Our target is a retroviral-like aspartic protease family protein from Candidatus Thermoplasmatota: MPHSPLLKFNFTYDDRFGVPLIPITFFHKDGTRAQLLNNAILDSGAYEITIPKALADMLGLELRPRSNPVHTAGGQIEACTATINFTLGRGGRFVQYTDVDICVMKQCPAVLIDIRPIFEDYTVTIIAHQQKCILEPKE

We start from this 83-residue minibinder: SKAAKKKEEKKLYKELEKLFKKAHKVDEKQTKAFDDYEDAEEDGEDEKKIKKKKKKVRKYLDKLVDIQEDKNLLFFRLAELSQ

Modelled complex:
């Protein structure tokens, strides 16, 4: 999945959202960054990365039908699949991910980071009393 | 009306673009502040100087979170328009 070496990150756990916020920058398919930095919400589960449809539209993503509906506490909602490029991190310290399949939903108010691909590449440690979230490369 | 919805949608996308540009500028400042903080810890600067640098890092992080809340509100408003 990643097209660059993994880096260890120390991110800040944010009390306002009550979860770790992870900096993700989305960019166009041709490798040009679109300067669409998001502090994404780490939301563990079986879901792929999930983004609002408005963000997918700004990125010019091609939306494809999704084979399964998304299940929420309020019921099933319709979603699409898209393929996206992004970087994890900020500044000069980032890991590039290319051709990642993601979920796109109209009723998504934020960028959500699922366990995949992050848990597949990282051990995540949350130290709430220090407001830290540490991502360490596996092995 | 359909025309009114399209006009409001275009306005909201323009606002989103402005927020993303603003976030990029703040992120550059936060990155530099964080690098300064890490260098101070590695160099063994005194505890008061390290605390001051950590506070500056937190200041920019808080600004990024404020901007993110604004972006998320616009994502929600755009979702409402598409109903």
């Amino acid at each position: 999945m990643p097209h660059s070496p993994l880096l260890k990150f120390n991110f800040t756990y944010d009390d306002r959202f009550g979860v770790p916020l992870i900096p993700i920058t989305f960019f166009h398919k041709d490798g040009t960054r679109a300067q669409l930095l998001n502090n994404a919400i780490l939301d563990s589960g079986a879901y792929e990365i999930t983004i609002p449809k408005a963000l997918a539209d700004m990125l010019g993503l091609e939306l494809r039908p999704r084979s399964n509906p998304v299940h929420t506490a309020g019921g099933q909602i319709e979603a699409c699949t898209a393929t996206i490029n992004f970087t994890l991190g900020r500044g000069g310290r980032f890991v590039q991910y290319t051709d990642v399949d993601i979920c796109v939903m109209k009723q998504c108010p934020a960028v959500l980071i699922d366990i995949r691909p992050i848990f597949e590449d990282y051990t995540v440690t949350i130290i709430a009393h220090q407001q830290k979230c540490i991502l360490e490369p596996k092995e | 009306s359909k025309a009114a919805k399209k006009k409001e949608e275009k306005k909201l996308y323009k606002e989103l673009e402005k927020l993303f540009k603003k976030a990029h500028k703040v992120d550059e400042k936060q990155t530099k502040a964080f690098d300064d903080y890490e260098d101070a810890e590695e160099d063994g600067e005194d505890e008061k100087k390290i605390k001051k640098k950590k506070k500056k890092v937190r200041k920019y992080l808080d600004k990024l979170v404020d901007i993110q809340e604004d972006k998320n509100l616009l994502f929600f408003r755009l979702a409402e328009l598409s109903q």

The binder lays two helices across the site. There the target offers a helical patch around Ala54, Leu55 and Met58, a strand running from Leu36 to Asn39, and loops carrying Asp14, Arg16, Phe17, Arg90 and Pro109. Every structure and binding outcome we discuss is a computational estimate, and none has been measured. The best design so far is our baseline, and each variant is built on it and compared with it.

## Variant 1

We begin with E17K+L61I+K71R+A79R, and predicted binding is much weaker. In the baseline's second helix, Leu61 rests on the target's Thr12 and Lys71 hydrogen-bonds to the backbone of the target's Leu37. Binder residues Glu17 and Ala79 only graze the site. The variant has no reliable docked structure, so we cannot trace the damage to any one substitution.

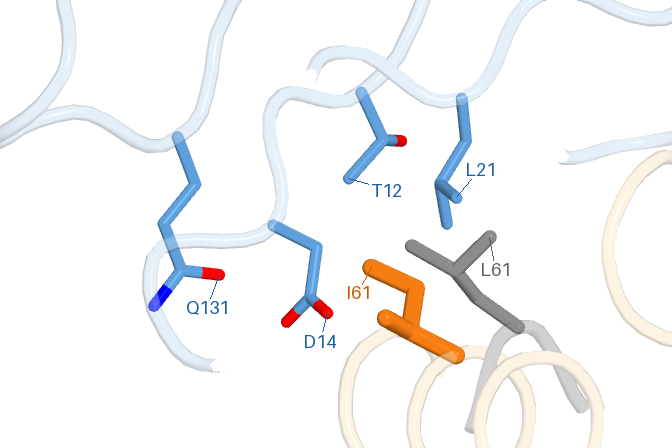
L61I beside target Thr12, Asp14, Leu21 and Gln131, with the old side chain gray, the new one orange and the target's residues blue. In every panel, a dashed line is a polar contact in that particular model; some don't hold up in repeat predictions, and the text doesn't count them.

## Variant 2

With Y13E+F34M+V65I+F75D, predicted affinity falls sharply, and again no placement is trustworthy. The binder's Tyr13 and Phe75 both cover the target's helical patch, while its Val65 sits against the loop around target Arg16. Putting carboxylates in place of two aromatic rings on a largely nonpolar surface is a plausible cause, though the other substitutions may contribute.

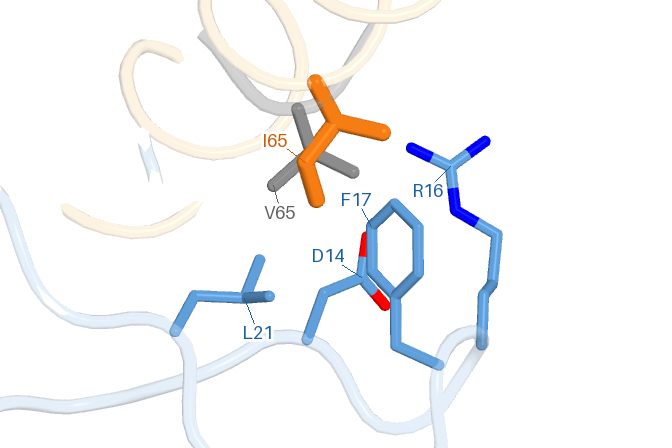
V65I with target Asp14, Arg16, Phe17 and Leu21.

## Variant 3

T31Y, in the first helix, ranks lower. The small threonine fits against the target's Gly91, whereas tyrosine leans on neighboring Arg90. Contacts shift elsewhere too, with the binder's Phe20 leaving target Asn38 and its Asp27 leaving target Leu37. The larger ring may be nudging the helix out of place.

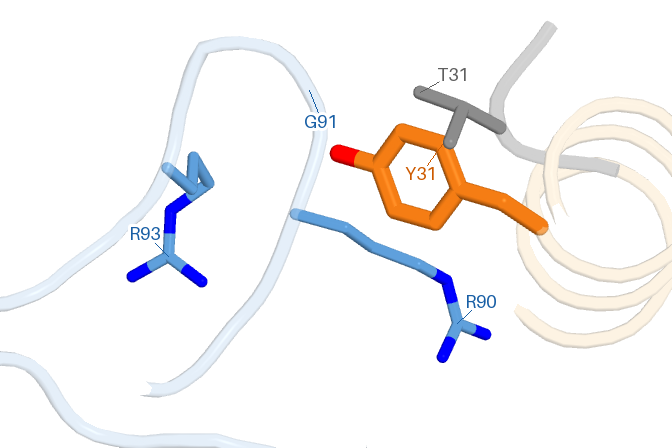
T31Y near target Arg90, Gly91 and Arg93.

## Variant 4

Y13N reduces predicted binding. From the first helix, tyrosine lies across the target's Ala54, Asp57 and Met58 and hydrogen-bonds to Asp57. Asparagine keeps no consistent contact, probably because it is too short and polar to cover that surface.

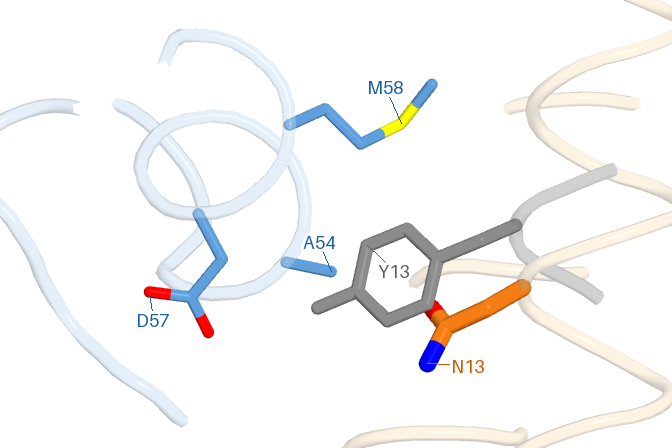
Y13N opposite target Ala54, Asp57 and Met58.

## Variant 5

F20Y improves predicted binding. This first-helix ring sits between the target's strand and helical patch, touching Leu36, Leu37, Asn38, Leu55 and Met58. Tyrosine preserves all of that and adds a hydrogen bond to Asn38, while the binder's Gln68 gives up its own bond to that residue. The hydroxyl appears to be the better partner, at no cost in packing. F20Y joins the baseline.

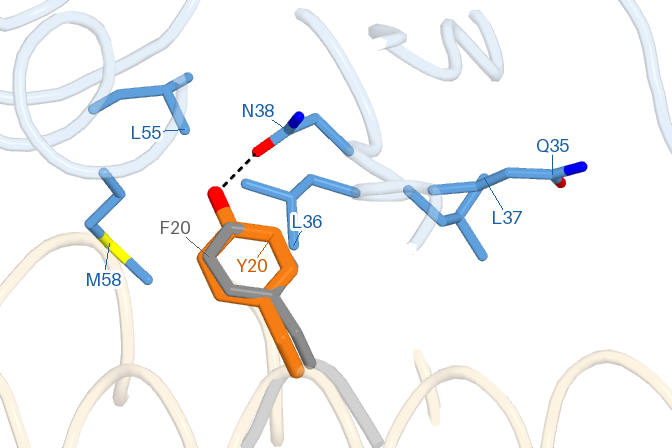
F20Y among target Gln35, Leu36, Leu37, Asn38, Leu55 and Met58.

## Variant 6

Next comes L78P, and predicted affinity is far lower. Leucine, late in the second helix, packs against the target's Ala54. Proline hardly reaches it, and the binder's Phe75 loses Ala54 as well. Proline lacks the backbone NH that a helix needs for hydrogen bonding, so local distortion is a likely explanation.

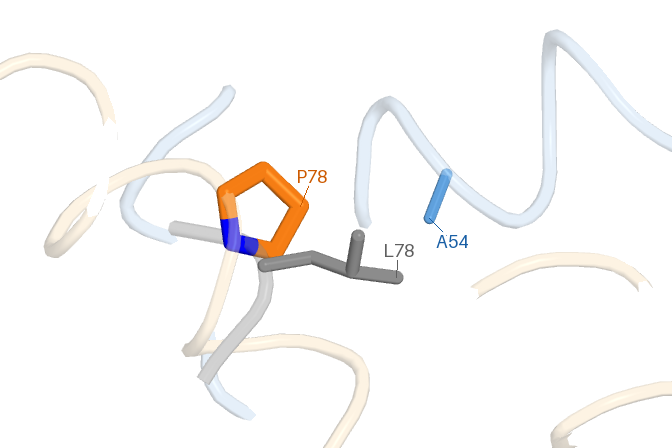
L78P next to target Ala54.

## Variant 7

Q30E+V65E+Q68L+A79Q ranks much lower. The binder's Glu30 gains a salt bridge to target Arg90, and its Gln79 reaches target Gln107 and Pro109. But in the second helix, Glu65 replaces valine's packing with a negative charge near the target's Asp14, and Leu68 cannot keep glutamine's hydrogen bond to the target's Asn39 backbone. Either could outweigh the gains.

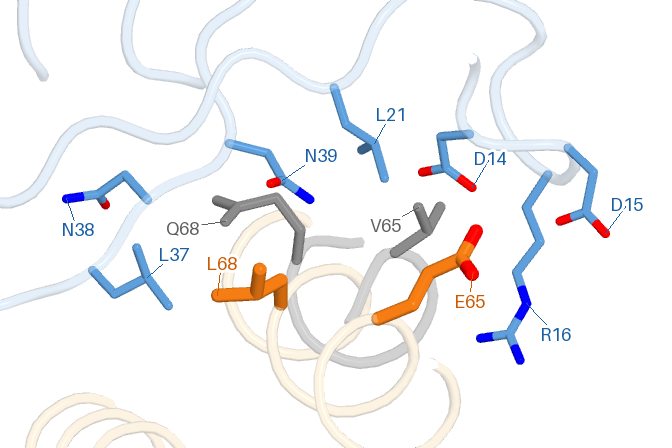
V65E and Q68L with target Asp14, Asp15, Arg16, Leu21, Leu37, Asn38 and Asn39.

## Variant 8

D66W leaves predicted binding essentially unchanged. On the second helix, aspartate forms a salt bridge with the target's Arg16, and tryptophan packs against that same arginine. Aromatic rings can sit favorably on arginine, so one interaction may be standing in for the other. We keep Asp66.

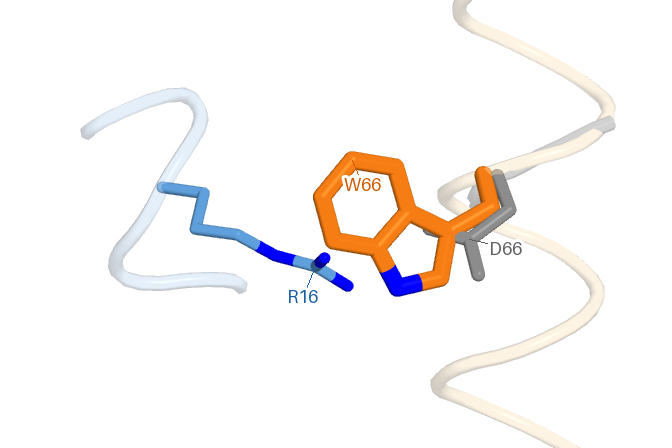
D66W alongside target Arg16.

## Variant 9

For Y20W+E38T+L64K+E69D, predicted binding is substantially weaker. The binder's Trp20 retains the tyrosine's partners and adds a hydrogen bond to the target's Leu37 backbone, and its Lys64 bonds to target Asn39. Meanwhile, the shorter Asp69 loses target Phe17, and the binder's Tyr13 comes away from target Asp57. The contacts do not single out a cause, but they show that new hydrogen bonds need not mean a better design.

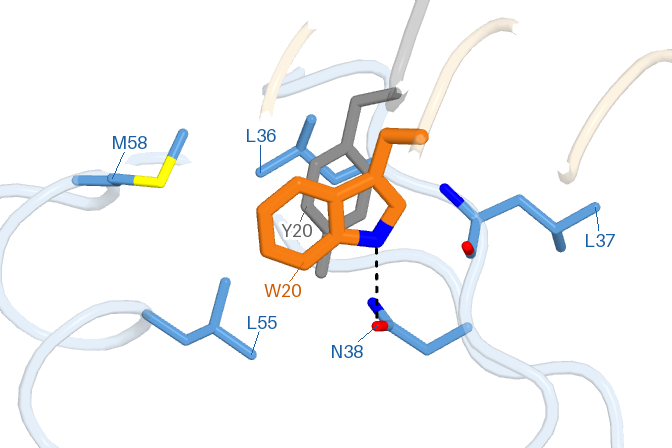
Y20W among target Leu36, Leu37, Asn38, Leu55 and Met58.

## Variant 10

E38G ranks about level with the baseline. Neither glutamate nor glycine at this first-helix position holds a contact with the target, which fits the outcome, although the binder's Leu78 slips off target Ala54. The baseline keeps Glu38.

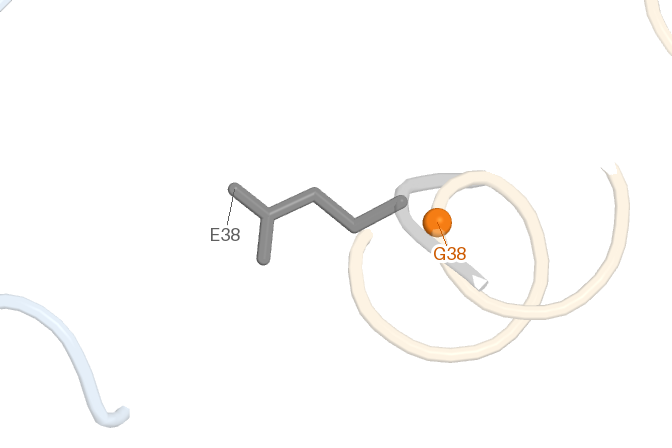
E38G, with the old binder laid onto the new pose and no target residue close enough to draw.

## Variant 11

Y13F+H24N+K51E+F75W greatly reduces predicted affinity. The binder's Phe13 holds target Ala54 and Met58 but lets go of Asp57. Its Asn24 finds the target's Gln35 backbone, and its Glu51 stays clear of the site. In the second helix, Trp75 trades target Ala54 and Pro109 for Ala110 and Val111. That bulkier ring may fit poorly, but it is not tested alone.

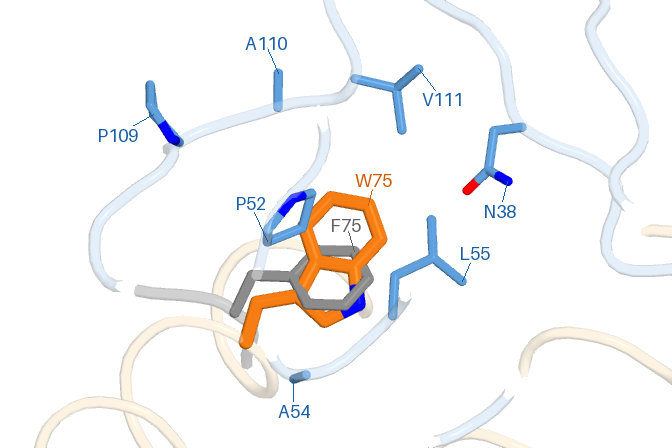
F75W with target Asn38, Pro52, Ala54, Leu55, Pro109, Ala110 and Val111.

## Variant 12

Predicted binding is far weaker with Y20H. Histidine turns toward the target's Gln35 and Leu36, bonding to the Gln35 backbone and abandoning Leu37, Asn38, Leu55 and Met58. This smaller, more polar ring seems unable to bridge the strand and the helical patch as phenylalanine and tyrosine do.

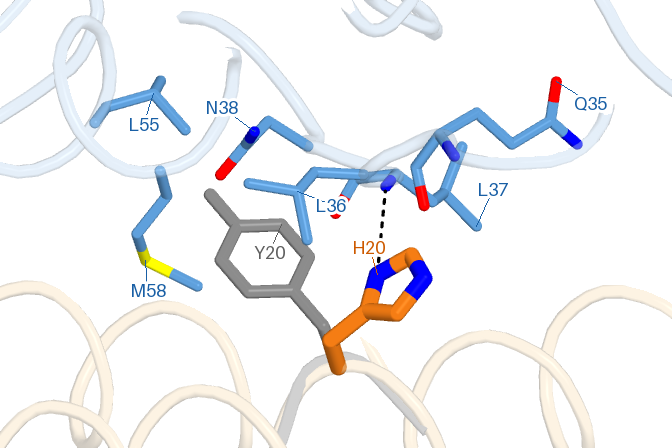
Y20H among target Gln35, Leu36, Leu37, Asn38, Leu55 and Met58.

## Variant 13

L16Q also ranks far lower. Leucine lies between the binder's Tyr13 and Tyr20 on the first helix and touches the target's Met58. With glutamine, the complex cannot be modelled with confidence. We can infer that a polar amide is unwelcome in this hydrophobic cluster, or that leucine helps hold the binder's own shape.

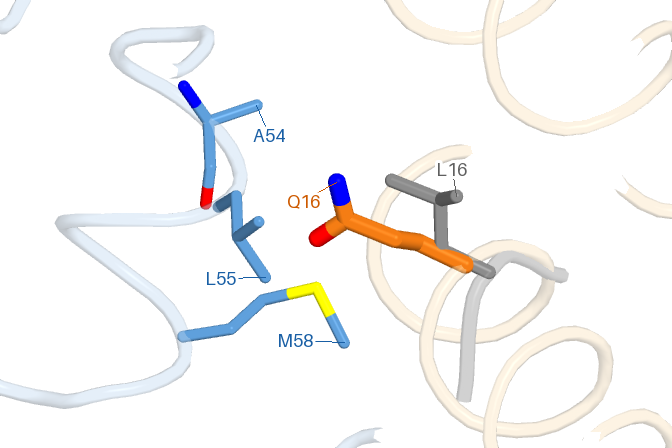
L16Q near target Ala54, Leu55 and Met58, with the variant laid onto the earlier design's pose.

## Variant 14

With E17K+E38D+V65E+Q68Y, predicted affinity drops steeply and no dependable binding position emerges. The binder loses Val65, which packs on target Asp14 and Phe17, and Gln68, which bonds to the target's Asn39 backbone. Both positions also change in variant 7, which casts suspicion on them without separating their effects from each other or from the remaining substitutions.

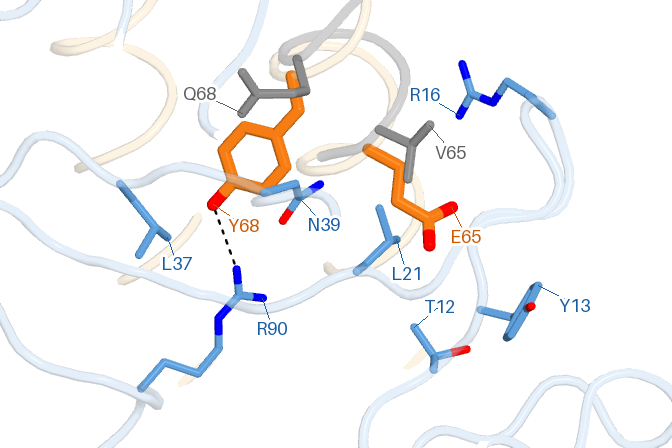
V65E and Q68Y with target Thr12, Tyr13, Arg16, Leu21, Leu37, Asn39 and Arg90.

## Variant 15

E17G+Q30R+E38D+E69G weakens predicted binding. The binder's Arg30 brings a positive charge close to target Arg90, and its Gly69 has no side chain to meet target Phe17. The salt bridge from binder Asp66 to target Arg16 disappears too. Repulsion, lost packing and the flexibility of glycine in both helices could all play a part.

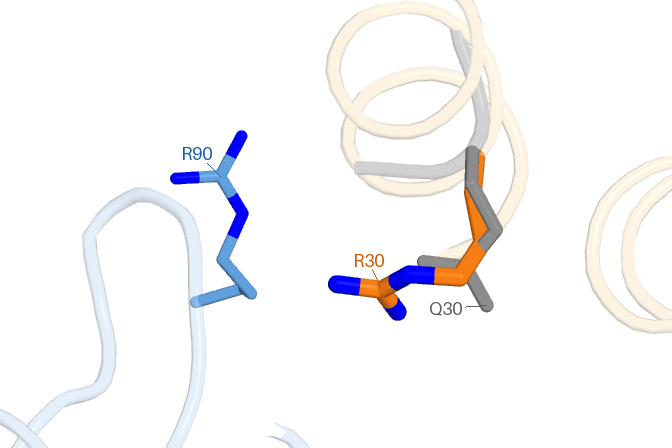
Q30R facing target Arg90.

## Variant 16

D27N makes no appreciable difference to predicted affinity. In the baseline, this first-helix aspartate packs on the target's Leu37 and forms a salt bridge with its Arg90. Asparagine keeps the packing without the charge, suggesting that the bridge contributes little. The baseline stays as it is.

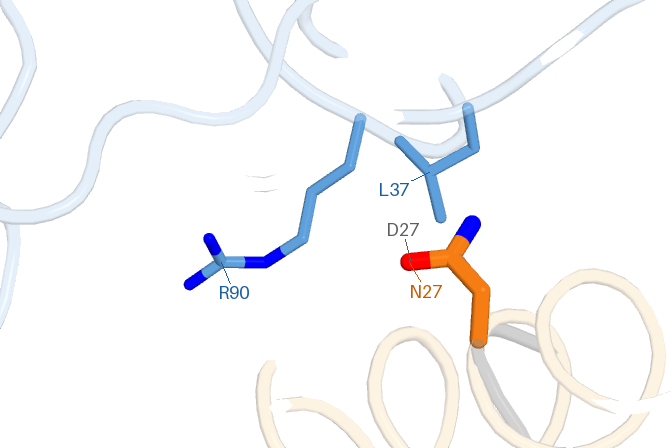
D27N beside target Leu37 and Arg90.

## Variant 17

Y13F+D27N+V65A+F76V gives stronger predicted binding. The binder's Phe13 covers target Ala54 and Met58 without the hydrogen bond to Asp57, and its Asn27 rests on target Leu37 and Arg90. In the second helix, Ala65 touches target Asp14 and Arg16, where valine touched Asp14 and Phe17. Val76 settles against target Pro109, which phenylalanine only brushed. Smaller side chains may let this helix seat better, but we cannot credit any single substitution. All four are carried forward.

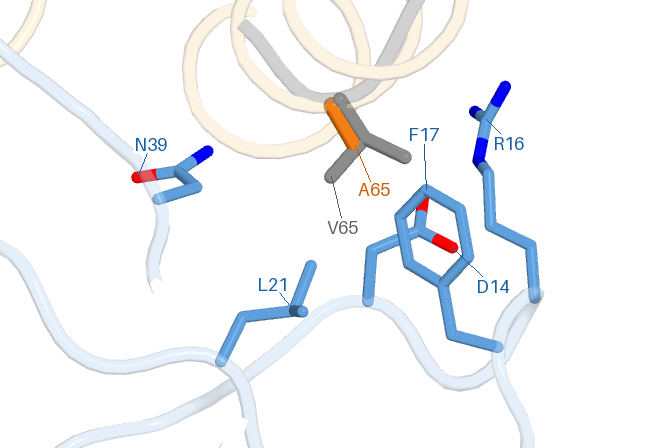
V65A with target Asp14, Arg16, Phe17, Leu21 and Asn39.

## The resulting design

Variant 17 is our best design overall. It carries Y13F+F20Y+D27N+V65A+F76V, has a confidently modelled interface, and ranks far above the start in predicted binding.

Here is its sequence: SKAAKKKEEKKLFKELEKLYKKAHKVNEKQTKAFDDYEDAEEDGEDEKKIKKKKKKVRKYLDKLADIQEDKNLLFVRLAELSQ

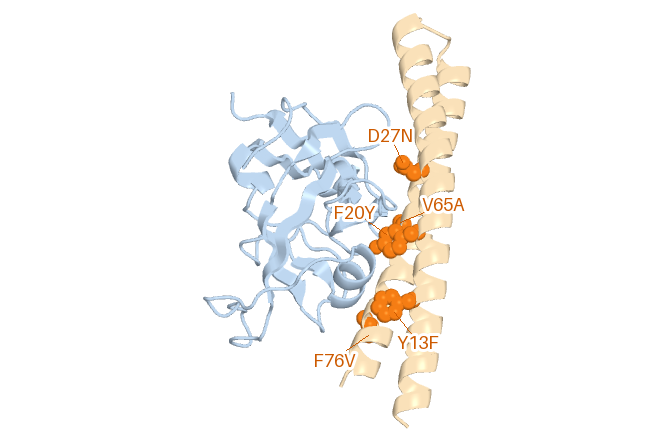
The whole final complex, with the target pale blue, the binder pale orange and the side chains that differ from the start as orange spheres.

So what does this target want? The predictions favor a hydrophobic face on the binder's first helix, laid over the target's Ala54, Leu55 and Met58. That means an aromatic ring at binder position 13, leucine at 16, and tyrosine at 20, where it can both pack and hydrogen-bond to target Asn38. Single substitutions give the clearest evidence here, since a smaller or more polar residue at each of these positions lowers predicted binding.

On the second helix, the favored design surrounds the target's Ala54 and Pro109 with Phe75, Val76 and Leu78. It keeps position 65 small and uncharged, and uses Gln68 and Lys71 to hydrogen-bond to the backbone of the target's strand. These preferences are less certain, because most are tested only in combination. The salt bridges from binder positions 27 and 66 appear replaceable, each on its own.

The predictions argue against a bulky ring at binder position 31 and proline at 78. More tentatively, they disfavor like charges facing the target's Asp14 or Arg90, and either a charge or a larger ring at binder position 75. Extra polar contacts look most useful when the hydrophobic packing around them stays intact.